Mutating a minibinder against a bacterial cupin barrel

The binder covers a surface of the bacterial Cupin 2 conserved barrel domain protein formed by several loops, a short helix and the neighboring strands. It lays two helices across this surface and extends its C-terminal tail toward the barrel.

Target: MWERRPRRDTLFRDVDVAPTKSFAATGRSNERLAMEFLNDEQFKVLSNPGVISTQLLSPHNSLSERVTLTRVVVAPGAVQKRHTHASSEQIWIAVEGRGTLLLADEATHPIAAGDVVRFADGDVHGFINDSEADFVYLSVTSPPINFSYAYKQEGAVR

Starting binder: VEENLRSLISDYRASLELIVSRGEAEGASDEEVLRHLRFAEAVFRRSLAEFEEAVEDGTAGDHAQ

All structures and outcomes here come from computed models, and none is measured. Each candidate is made from the best design so far, the incumbent, and compared with it. Mutated positions always belong to the binder.

1. Q: What follows from L to K at position 8, in helix 1, and H to L at position 63, in the tail? A: The candidate is a poorer predicted binder. L8 packs against target N146 and Y149, whereas the charged K8 keeps only Y149. L63 retains target H83 and A150 and adds a backbone hydrogen bond to N48, but leaves Q80 and K81. Either loss could be responsible.

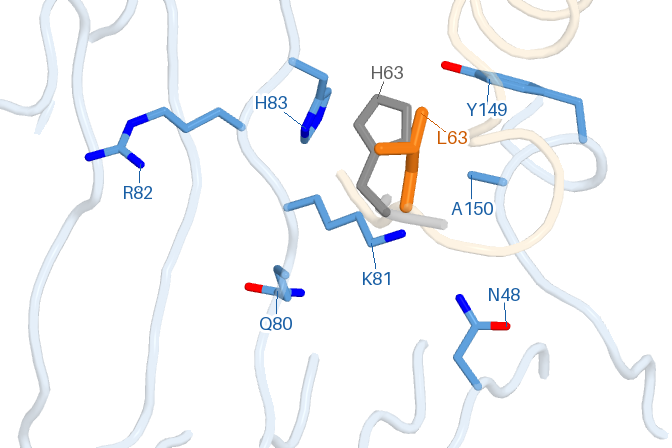
H to L at position 63 near target K81, H83 and A150, with the old side chain gray, the new one orange and target residues blue. The close-ups each come from a single predicted structure, whose polar contacts are dashed; the text follows the consensus of the predictions, so the two can differ.

2. Q: How do E to D at position 53, in helix 2, and D to A at position 62, in the tail, fare? A: They rank about level, so the incumbent stays. E53 only grazes target T84, leaving little to lose. A62 gives up salt bridges to target K81 and K152, which suggests these are dispensable.

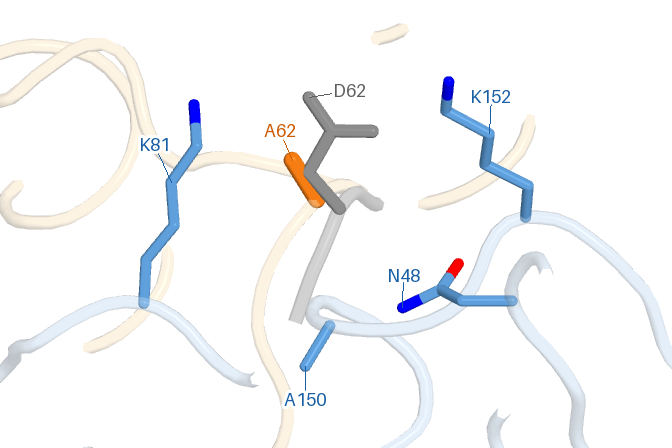
D to A at position 62, with target K81 and K152.

3. Q: What about L to A at position 8 and L to F at position 18, in helix 1, with A to K at tail position 64? A: The combination is computed to be unfavorable. F18 adds target H60 to its contacts along N61 to L63, and K64 lies against target H83 and Y149. The small A8, however, scarcely reaches the target, a plausible cost.

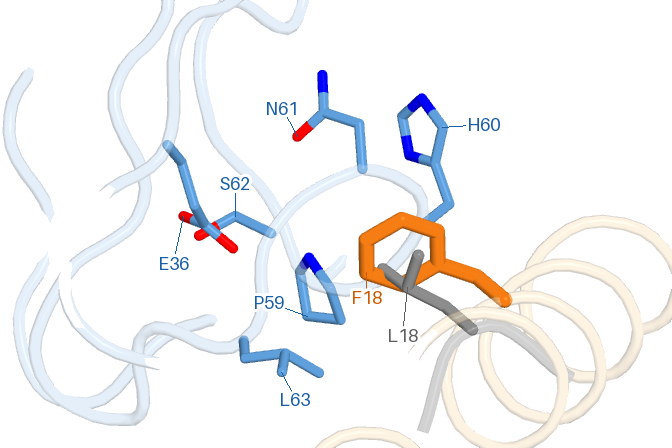
L to F at position 18, beside target H60 to L63.

4. Q: Does anything change with R to Y at position 22, in helix 1, and T to W at tail position 59? A: Predicted binding is essentially unchanged, and neither is kept. Y22 still rests on target L63 but cannot form arginine's salt bridge with E36. W59, for all its bulk, only brushes the target.

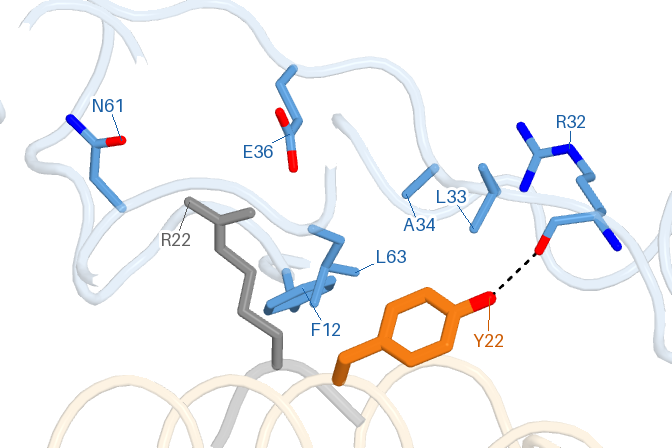
R to Y at position 22, with target E36 and L63.

5. Q: Where do G to S at position 27, between the helices, and V to T at position 43, in helix 2, lead? A: The candidate ranks better and becomes the incumbent. Threonine, shaped like valine but carrying a hydroxyl, keeps target P144 and also meets P59. S27 has no lasting contact, so T43 is the likelier contributor, though the pair is not separated here.

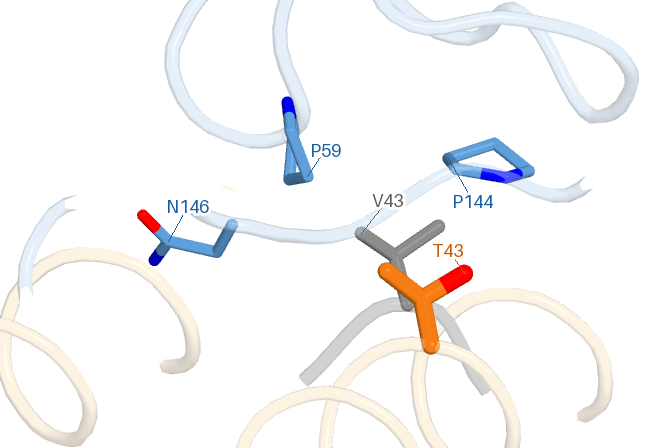
V to T at position 43, with target P59 and P144.

6. Q: What does H to R at position 36, in helix 2, do alone? A: It is predicted to strengthen binding and is carried forward. Its own contacts do not explain why: H36 hydrogen-bonds to target E65, while R36 hardly touches it. Elsewhere, binder S7 and D11 gain contacts with target K44, and a positive charge near E65 may also help.

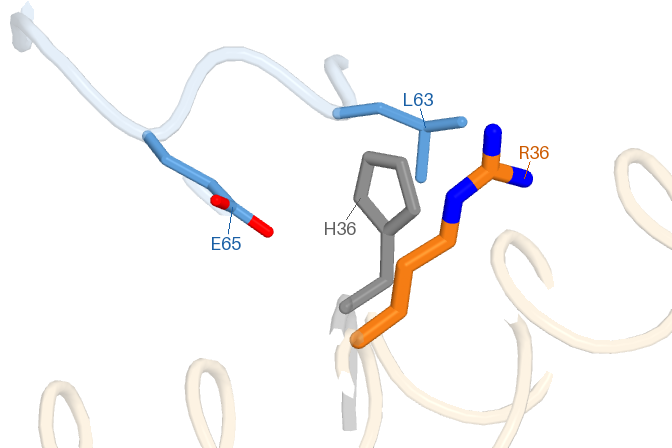
H to R at position 36, near target L63 and E65.

7. Q: What happens with N to L at position 4 and E to F at position 26, in helix 1, plus E to Y at position 50, in helix 2? A: The candidate ranks far worse, and the model cannot place it reliably. In the incumbent, N4 hydrogen-bonds to the backbone of target Y149, and E50 to H85 and Y149. Leucine cannot make such a side-chain bond and tyrosine may crowd the site, but the cause remains uncertain.

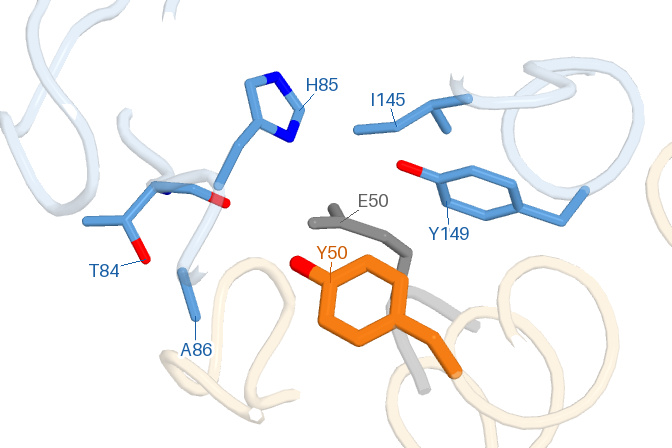
E to Y at position 50, laid onto the earlier design's pose near target H85 and Y149.

8. Q: How does E to D at position 50 fare with two tail mutations, A to L at position 60 and H to Q at position 63? A: This is a better predicted binder, and all three are kept. The shorter D50 preserves the hydrogen bond to target H85. L60 brings a hydrophobic side chain against target Y149, where alanine has no stable contact. Q63 stays on target H83 and bonds through its backbone to N48. The credit cannot be divided.

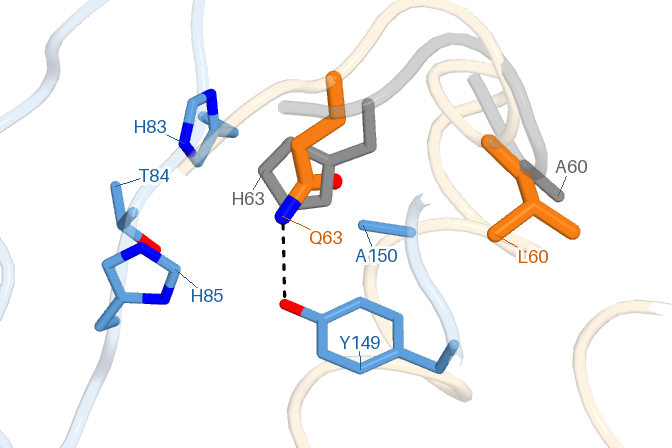
H to Q at position 63 and A to L at position 60, with target H83 and Y149.

9. Q: What comes of T to S at position 43 and R to Y at position 46, both in helix 2? A: Together they are predicted to weaken binding greatly. R46 packs against target S87, P143 and I145 and hydrogen-bonds to the backbone of P144. Y46 keeps only S87, and S43, lacking a methyl group, barely reaches P144. Both probably loosen the hold on this proline-rich loop.

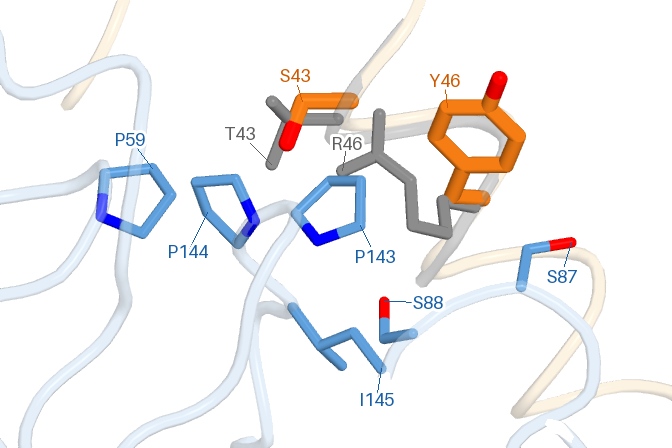
R to Y at position 46 and T to S at position 43, with target S87 and P143 to I145.

10. Q: What is the effect of S to G at position 27 and D to L at position 62? A: The ranking holds steady and the incumbent remains. Neither residue at 27 engages the target. L62 loses the salt bridge to target K81 but keeps the packing and the backbone hydrogen bond, so charge again seems optional.

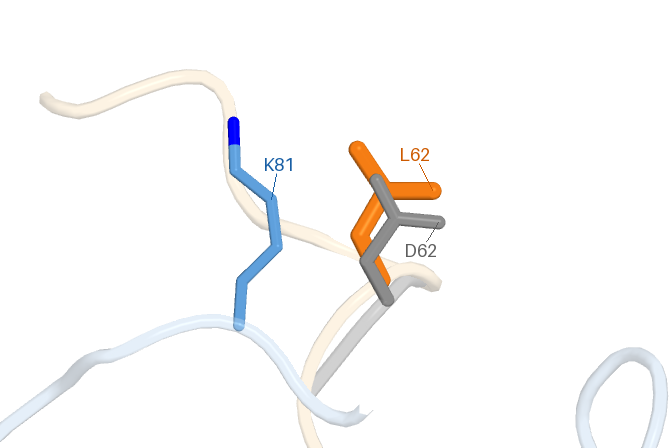
D to L at position 62, beside target K81.

11. Q: How does F to L at position 39, in helix 2, compare? A: This single mutation is computed to be unfavorable. F39 spans target E65 and P144, whereas L39 meets only E65, and binder R46 slips off target I145. Weaker packing against that loop is a possible cause.

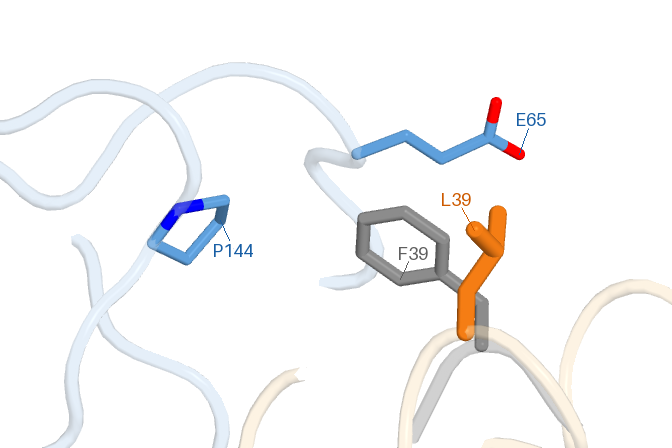
F to L at position 39, with target E65 and P144.

12. Q: What about L to Y at position 8 with R to F at position 35, in helix 2? A: The candidate ranks worse. Y8 only skims target N146 and S148, without leucine's packing on Y149. F35 trades a salt bridge with target E65 for contact with R28. Either change could account for the result.

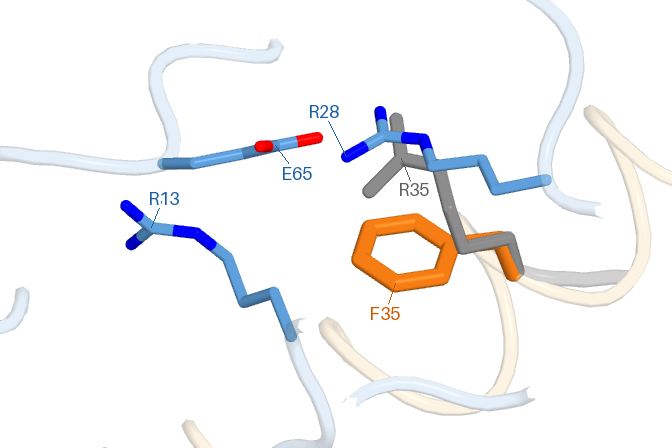
R to F at position 35, with the old binder laid onto the new pose near target R28 and E65.

13. Q: How do A to Y at position 28, between the helices, and F to Y at position 39 perform? A: They make a poorer predicted binder. Y28 merely grazes target L63. Like leucine before it, Y39 keeps target E65 but not P144, and binder R46 again loses target I145.

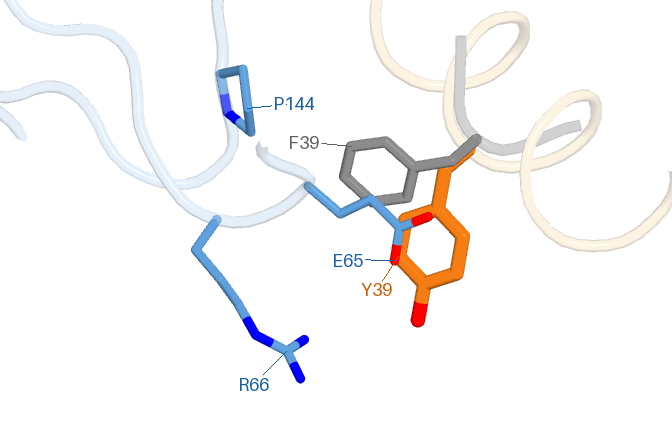
F to Y at position 39, near target E65 and P144.

14. Q: What results from F to A at position 39 and F to M at position 51, also in helix 2? A: The pair is computed to be favorable and forms the new incumbent. A39 also loses target P144, so that loss alone cannot explain the earlier outcomes at 39. This time binder R46 keeps target I145, and binder D50 gains it. Flexible M51 still packs against target Y149 and may let its neighbors settle better, though neither mutation is isolated.

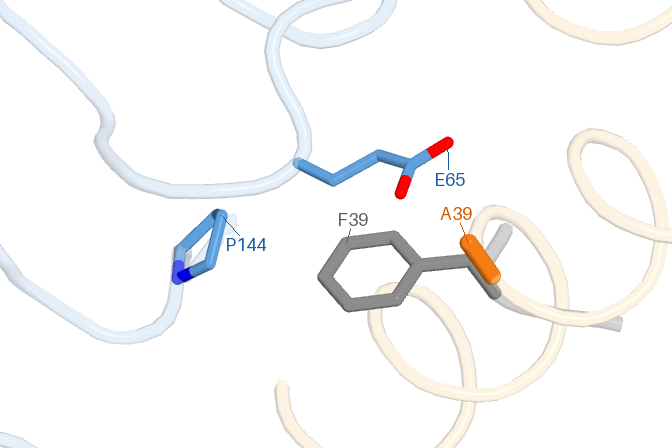
F to A at position 39, with target E65 and P144.

15. Q: Where does S to G at position 27 rank when paired with D to E at position 62? A: It ranks about the same, and the incumbent stands. Position 27 stays at the fringe of the interface, and the longer E62 reproduces aspartate's contacts with target K81.

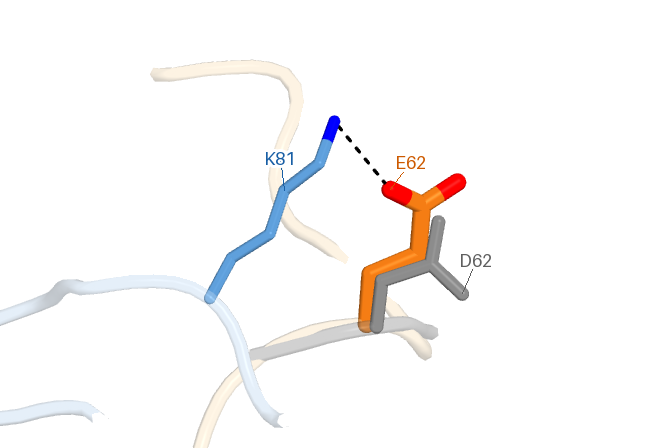
D to E at position 62, next to target K81.

16. Q: What follows from L to R at position 8 and E to Y at position 32, in helix 2? A: The candidate is a much poorer predicted binder, and its pose shifts. R8 forms a salt bridge with target E154, while Y32 finds target E31 and L33. Binder residues 8 and 11 both stop packing against target N146, so the new contacts may come at the expense of helix 1's seating.

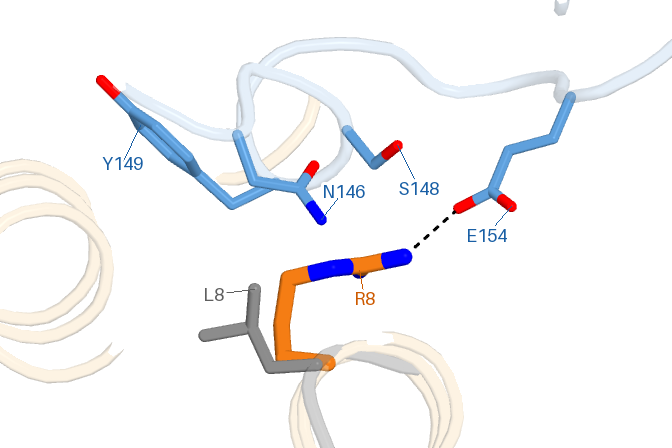
L to R at position 8, with the old binder laid onto the new pose near target N146, Y149 and E154.

17. Q: What do E to A at position 31 and M to F at position 51, in helix 2, do alongside D to E at position 62? A: They are predicted to weaken binding. Position 31 makes no stable target contact, and E62 behaves as in candidate 15. F51 still meets target Y149, but binder D50 loses its hydrogen bond to Y149 and its packing on I145. This points toward methionine at 51, although an effect of A31 cannot be excluded.

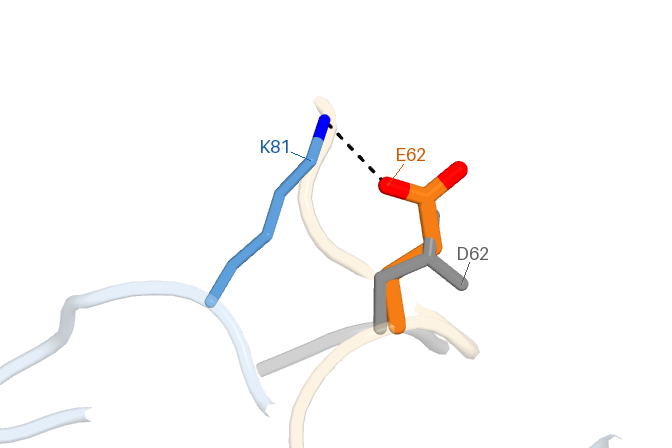
D to E at position 62, with target K81.

Candidate 14 is the best overall, a far better predicted binder than the start, with a confidently modelled interface. It carries S27, R36, A39, T43, D50, M51, L60 and Q63.

Final binder: VEENLRSLISDYRASLELIVSRGEAESASDEEVLRRLRAAEATFRRSLADMEEAVEDGTLGDQAQ

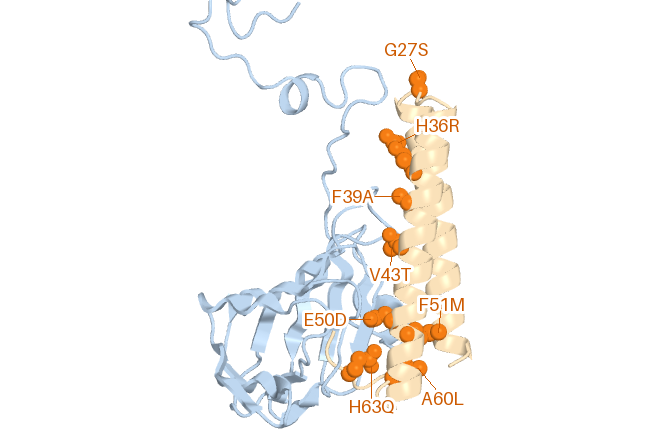
The final complex, with the target pale blue, the binder pale orange and side chains that differ from the start as orange spheres.

The predictions favor a binder that holds the target's stretch from P143 to Y149. Binder L8, M51 and L60 surround target Y149 with nonpolar side chains, and T43 and R46 engage the proline loop. Acidic binder D11 meets target K44, N146 and S148, while D50 bonds to H85. Binder Q65 makes a network of hydrogen bonds in the barrel, but is never varied, so its importance is untested.

Near target E65, the predictions favor binder R35 and R36, with alanine at 39 when methionine is at 51. Binder positions 27 and 62 appear tolerant. They disfavor leucine or tyrosine at 39 and, on the evidence of combined mutations, replacing L8, putting aromatics at 35, 46 or 50, or pairing a smaller residue at 43 with the loss of R46.